# Reshaping a nanobody interface on an Aeromonas NIPSNAP protein

The target is a NIPSNAP family protein from Aeromonas, possibly a single domain of it: MKTVEFLQYTLRSGTGNRFYQIMLNISVPLHQAAGIDVVTHGPSDHDPDSYLLVRAFESPELRERSLHAFYQSDAWRKGPREEIINSIEVNVMSVLSMDPAAIDALRHTLYCCEGEAARGGTISSVK

The starting binder is a 125-residue nanobody: DVQLVESGGGSVQAGGSLRLSCAASGKTFLIHAMGWFRQAPGKEREGVAAGRTSDGSTYYADSVKGRFTVSLDNAENTVYLQMNSLKPEDTALYYCAAALFIILDPLNPNEYDYWGQGTQVTVSS

Modelled complex:
Amino acid sequence: MKTVEFLQYTLRSGTGNRFYQIMLNISVPLHQAAGIDVVTHGPSDHDPDSYLLVRAFESPELRERSLHAFYQSDAWRKGPREEIINSIEVNVMSVLSMDPAAIDALRHTLYCCEGEAARGGTISSVK
Amino acid sequence: DVQLVESGGGSVQAGGSLRLSCAASGKTFLIHAMGWFRQAPGKEREGVAAGRTSDGSTYYADSVKGRFTVSLDNAENTVYLQMNSLKPEDTALYYCAAALFIILDPLNPNEYDYWGQGTQVTVSS
């Protein structure tokens, strides 16, 4: 069982596409460099200003320690912090225990901004 | 983009009580913790009491435990500090602070992002 955090953001009207670009190109890479498992993230299909972020951790204690180190890091504080905070109007959080297999079923890889990597890595096209 | 305004300071005799308030405005839904800190002249700022918004847990410096109570009103984005059995050594400038993200040591001032202007508490012997 791992600790999984679901964050649902309501973003300031009209900012969803920019927010997604910041998450995809800056904030999520910074999470990955810090060893934080971003399971999936992106805008809701029904509303580009509604955003989901799912992060996984080995335990509740490691969630607290990992996020503390990340949010105190210079890379985040001097990078995307201000623009991210400015975009978020509502934040609703749920923290759950999940089996690693269920977490793996939630994972998505989005390659739309990285060119042909997504097409070449598409599992369905292999079959 | 969070503003904090303290109130409720003043002068009181030893053994007396005061209640401090701190109202937060702006991006308050991001606040993870709020705390009270104090600084006497010539001394470093020290943690007094703090609370987490997520679970309502509270933390106190040993010097104030049992005498001070911190409480959070999430609906009003306000933190309170009830100070009872006040002593002359409680005399200080009291600051409210807020952290937007997870903190490990709620009484460590270096973990807080936003600060109020401070409100003076003076306890005469």

The site is largely helical. The nanobody's CDR3 loop meets the target from E64 to I85, while CDR1 reaches target N86 to V90, where a helix gives way to a loop and a strand. Numbering is sequential along each chain, with no antibody scheme applied.

All structures and outcomes here are computed, and none has been confirmed by experiment. Each mutant is built from and compared with the reference, the best design so far. Replacements are always in the nanobody.

## CDR1 and the aromatic contacts

The first mutant is L30→F + E111→F. L30 only grazes target I85, I88 and N91, while E111 lies against target H68 and hydrogen-bonds to it. The pair is predicted to strengthen binding and becomes the reference. F30 rests on I85 and I88, and F111 on H68 and Q72. Elsewhere, binder R52 gains a salt bridge to target E64, and binder I103 and L104 engage H68. The broad rings probably cover the surface better, though neither can be credited alone.

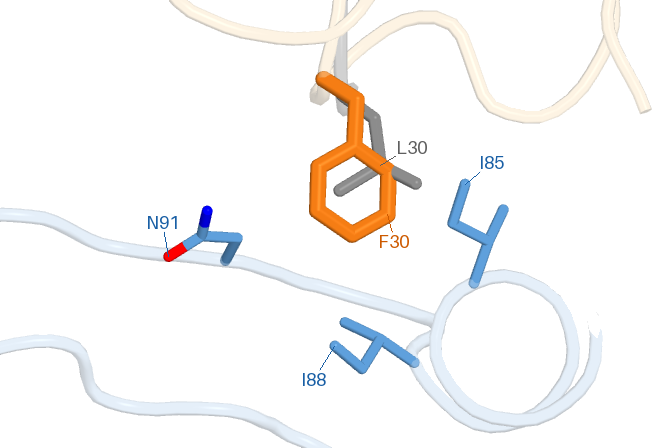
L30→F beside target I85, I88 and N91, with the old side chain gray, the new one orange and target residues blue. Throughout, dashed lines are the polar contacts of just the one model drawn; the text counts only contacts that most of the models share.

F29→Y + F101→Y adds a hydroxyl to each ring. F29 lies along target I88 to N91, and F101 against Y71 and I85. This mutant is predicted to bind worse. Y29 hydrogen-bonds to the backbone of I88 and E89 but loses N91, and Y101 adds W76. The new contacts may not repay the cost of taking hydroxyls out of water.

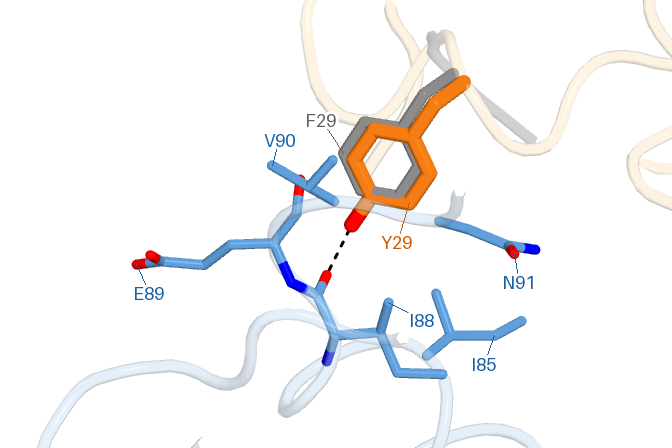
F29→Y with target I85, I88, E89, V90 and N91.

## CDR3 along the helices

L104→D changes a leucine that contacts target E64, R65 and H68, with a backbone hydrogen bond to H68. By the model, the mutant is far less likely to bind, and it cannot be placed reliably. Aspartate probably removes useful nonpolar surface while bringing a negative charge near E64.

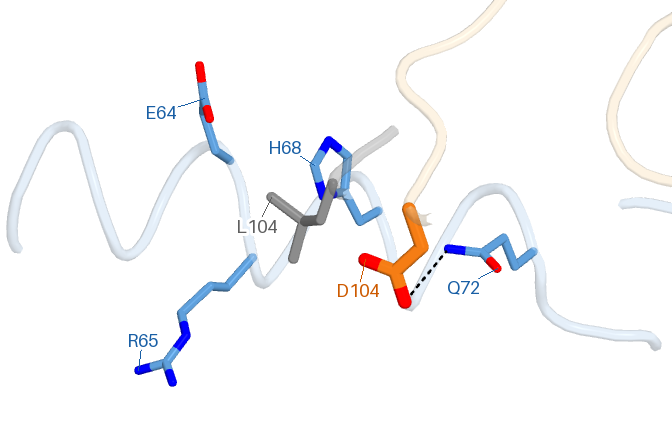
L104→D among target E64, R65, H68 and Q72.

I102→F + L104→R alters the same leucine along with I102, which sits against target E64 and L67. Predicted binding is much weaker, again without a trustworthy arrangement of the complex. Position 104 may dislike either charge, although the ring at 102 could contribute.

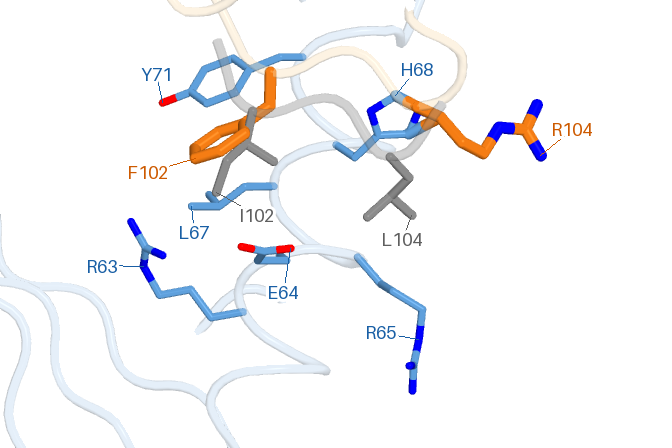
I102→F + L104→R near target R63, E64, R65, L67, H68 and Y71.

In L100→I + F101→I, the old leucine brushes target R81 and I85, and the phenylalanine contacts Y71 and I85. The pair is predicted to weaken binding sharply, and the nanobody's position becomes uncertain. Isoleucine may cover too little of Y71, or adjacent β-branched residues may strain the loop.

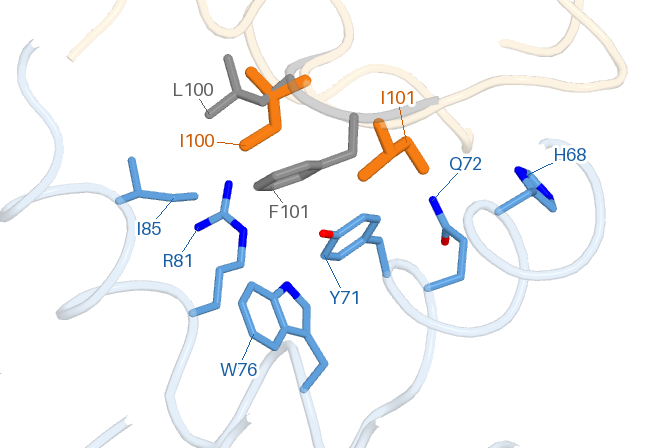
L100→I + F101→I with target H68, Y71, Q72, W76, R81 and I85.

L100→E + Y114→D puts acids in place of two residues that lightly touch target R81. The mutant is predicted to bind worse. E100 does form a salt bridge with R81, but D114 finds no lasting partner, and binder R52 loses its bridge to target E64. An exposed ion pair competes with water and may be worth little here.

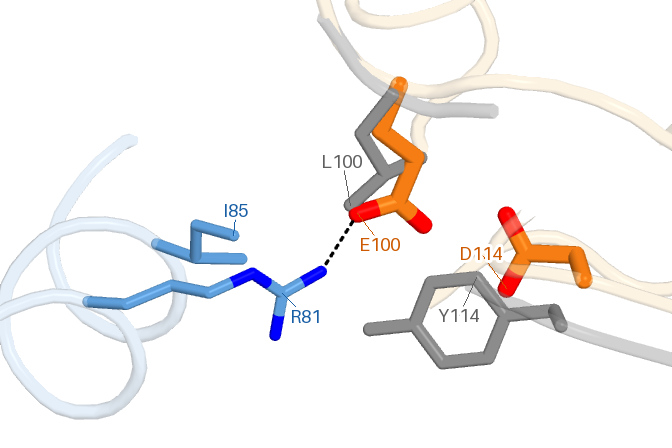
L100→E + Y114→D beside target R81 and I85.

## Around E64, H68 and Y71

R52→Y + I103→W replaces the CDR2 arginine paired with target E64 and the isoleucine resting on target H68. Predicted binding is far weaker, and the model settles on no dependable placement. The lost charge pair, crowding by tryptophan, or both could be responsible.

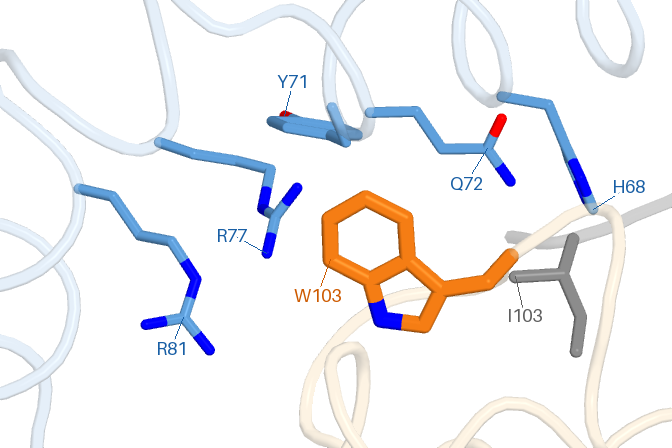
I103→W near target H68, Y71, Q72, R77 and R81.

Next is F101→W + I102→L, where F101 contacts target Y71 and I85, and I102 contacts E64 and L67. This mutant is less likely to bind, by the model. W101 extends to W76, but L102 keeps only E64. Side-chain shape seems to matter here, beyond simply being nonpolar.

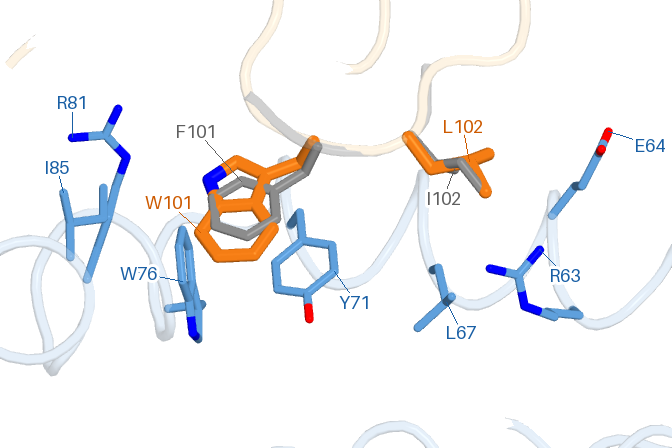
F101→W + I102→L with target R63, E64, L67, Y71, W76, R81 and I85.

I102→F + F111→Y changes that isoleucine again, together with the ring over target H68 and Q72. The pair is predicted to weaken binding. Y111 keeps those partners, but F102 misses L67, and the bridge from binder R52 disappears. The ring may fit poorly at 102. Since this complex can still be placed, L104→R was probably a major part of the earlier, larger drop.

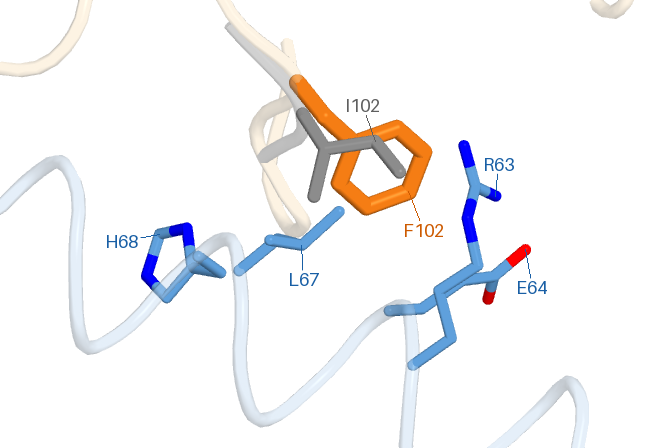
I102→F beside target R63, E64, L67 and H68.

R52→M alone replaces the arginine that pairs with target E64. Predicted binding is weaker. Methionine makes no persistent contact with the target, which suggests that the salt bridge helps this reference.

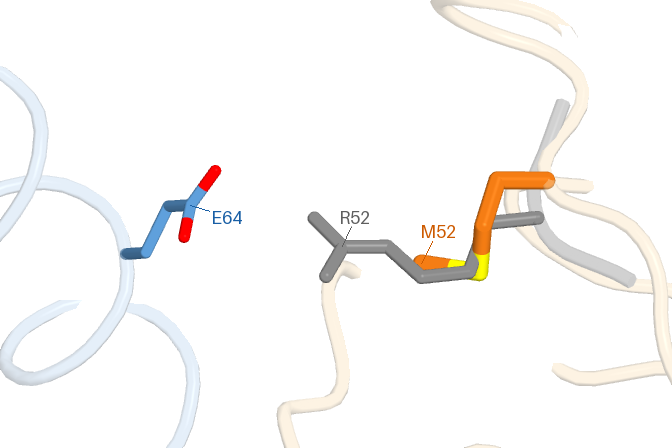
R52→M opposite target E64.

## From I85 to the strand

L100→F enlarges the leucine that skims target R81 and I85. This mutant is predicted to bind better and becomes the reference. F100 settles against I85, although binder I102 loses touch with target L67. The larger nonpolar side chain probably turns a marginal contact into a useful one.

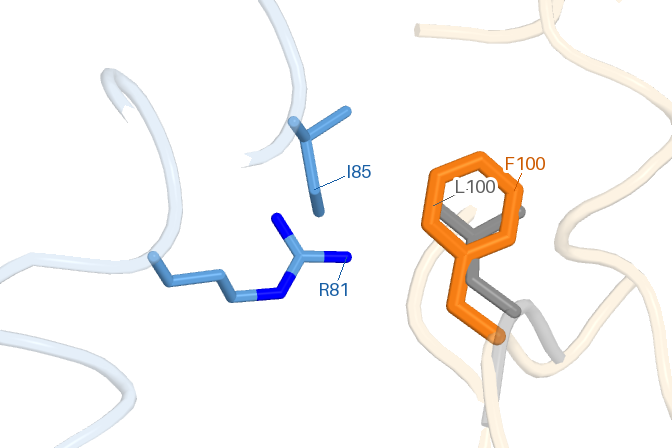
L100→F next to target R81 and I85.

F29→I + P106→Y changes the ring along target I88 to N91 and a proline with no regular target contact. The mutant is more likely to bind, by the model, and is the new reference. I29 keeps I88, E89 and V90, while Y106 also has no stable partner. Binder I102 regains target L67, but binder R52 loses E64, I103 loosens from H68, and K27 loses its hydrogen bond to the N86 backbone. These contacts do not explain the gain.

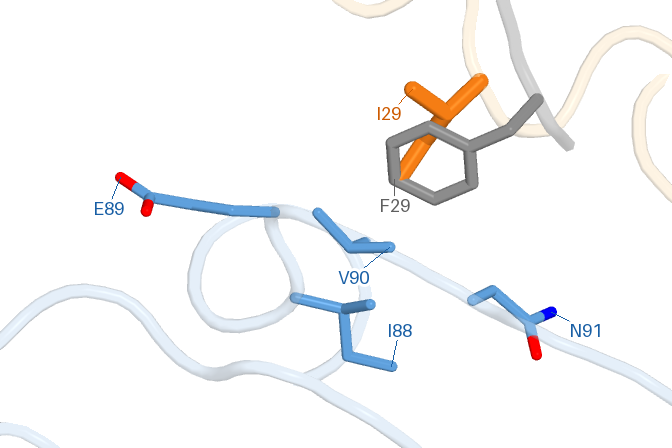
F29→I along target I88, E89, V90 and N91.

## Both sides of the site

I102→H + Y114→I replaces the isoleucine on target E64 and L67 and a tyrosine that now hydrogen-bonds to target R81. The pair is predicted to weaken binding greatly. H102 keeps both neighbors, but I114 makes no consistent contact. Binder F30 shifts from target I85 toward N91, and binder K27 loses its bond to the I88 backbone. Polarity beside L67 and the missing tyrosine hydroxyl are both plausible costs.

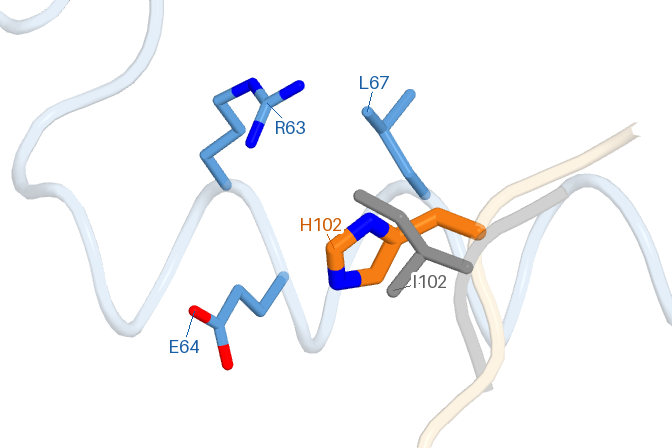
I102→H with target R63, E64 and L67.

F30→W + F101→W enlarges the rings that contact target I85 and I88, and Y71, W76 and I85, respectively. This mutant is predicted to bind far worse. W101 adds I84, but W30 trades I85 for N91. Binder K27 loses its bonds to the target backbone, and I29 leaves target I88. The extra bulk may push CDR1 out of position.

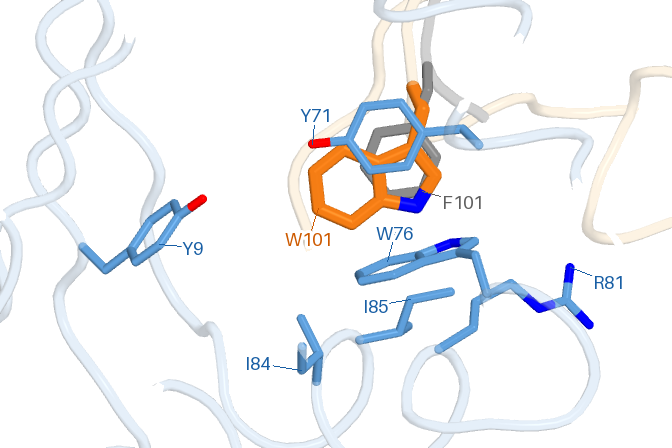
F101→W among target Y9, Y71, W76, R81, I84 and I85.

I103→L + Y114→R changes a residue that now only grazes target H68 and Q72, plus the tyrosine bonded to R81. Predicted binding is weaker. L103 remains peripheral, while R114 forms a salt bridge with E82, touches I85 and hydrogen-bonds to N86. Binder I29, however, loses target I88 and E89, so the new contacts may come at the expense of CDR1's fit.

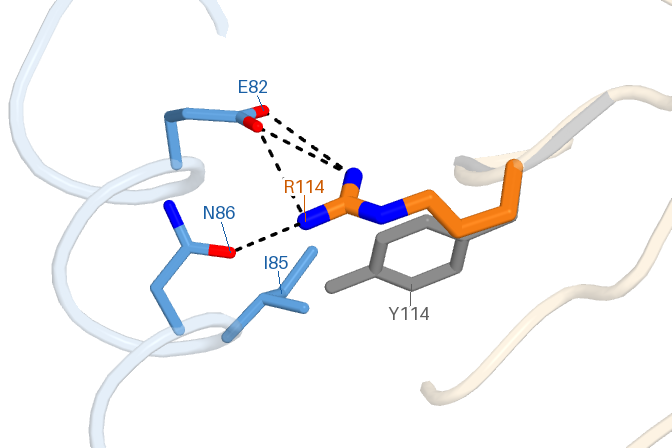
Y114→R with target E82, I85 and N86, the old binder overlaid on the new pose.

L104→I swaps the leucine on target E64, R65 and H68 for its isomer. Predicted binding is essentially unchanged, and the reference stays. I104 keeps E64 and H68 but lacks R65 and the backbone hydrogen bond, while binder I103 moves against H68. Similar size and nonpolar character appear to suffice.

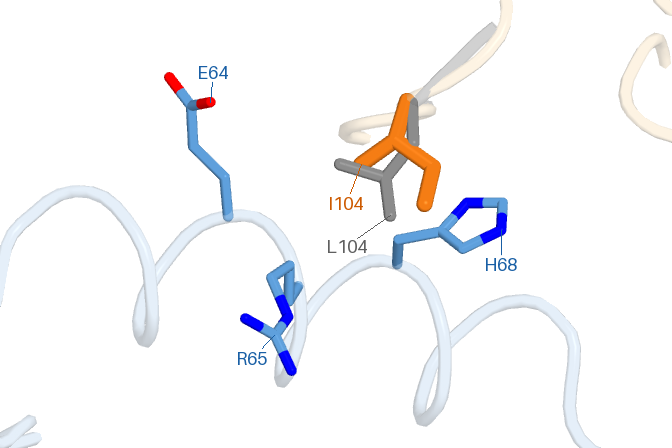
L104→I beside target E64, R65 and H68.

In K27→Q + Y114→W, the old lysine hydrogen-bonds to the backbone of target I85 and I88 and lies against I85 and N86. The old tyrosine bonds to R81. By the model, this mutant is much less likely to bind. Q27 touches E89 instead, W114 has no steady partner, and binder F30 and F100 both slide off target I85. Losing these polar anchors probably lets the nonpolar cluster shift.

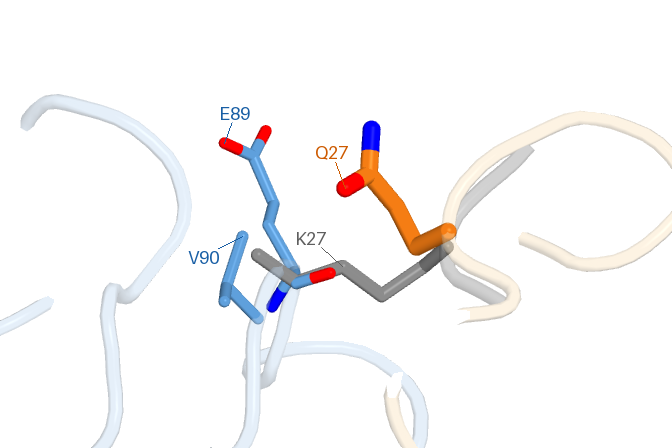
K27→Q near target E89 and V90, the old binder overlaid on the new pose.

## The resulting interface

The best design carries F29→I + L30→F + L100→F + P106→Y + E111→F. It is predicted to bind far better than the starting nanobody, and the model is confident of its interface.

Its sequence is: DVQLVESGGGSVQAGGSLRLSCAASGKTIFIHAMGWFRQAPGKEREGVAAGRTSDGSTYYADSVKGRFTVSLDNAENTVYLQMNSLKPEDTALYYCAAAFFIILDYLNPNFYDYWGQGTQVTVSS

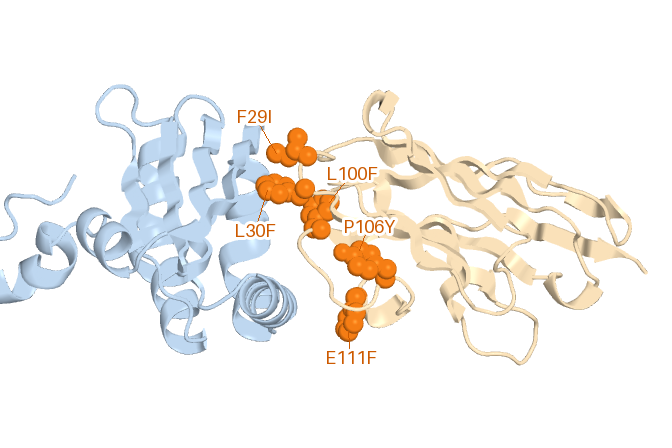
The whole final complex, with the target pale blue, the binder pale orange and side chains that differ from the start as orange spheres.

## What this target wants

The predictions favor a nonpolar cluster around target I85, with phenylalanines at binder positions 30, 100 and 101. These also reach target I88, Y71 and W76, while binder I29 lies along I88 to V90. Toward target E64, L67 and H68, they favor isoleucine at binder 102, leucine or isoleucine at 104, and phenylalanine at 111.

Polar anchors complete the modelled interface. Binder K27 bonds to the target backbone, Y114 bonds to target R81, and D113, never varied, pairs with target R77 and R81. Binder R52 is worth keeping, though its salt bridge is absent from the best design.

The predictions argue against charge at binder 104, most clearly aspartate. They also disfavor mutants with tryptophan at 30, 101, 103 or 114, or with substitutes for F101, I102 or Y114, although that evidence comes from paired replacements. Above all, a new salt bridge or hydrogen bond does not guarantee stronger predicted binding, so check what the rest of the interface loses.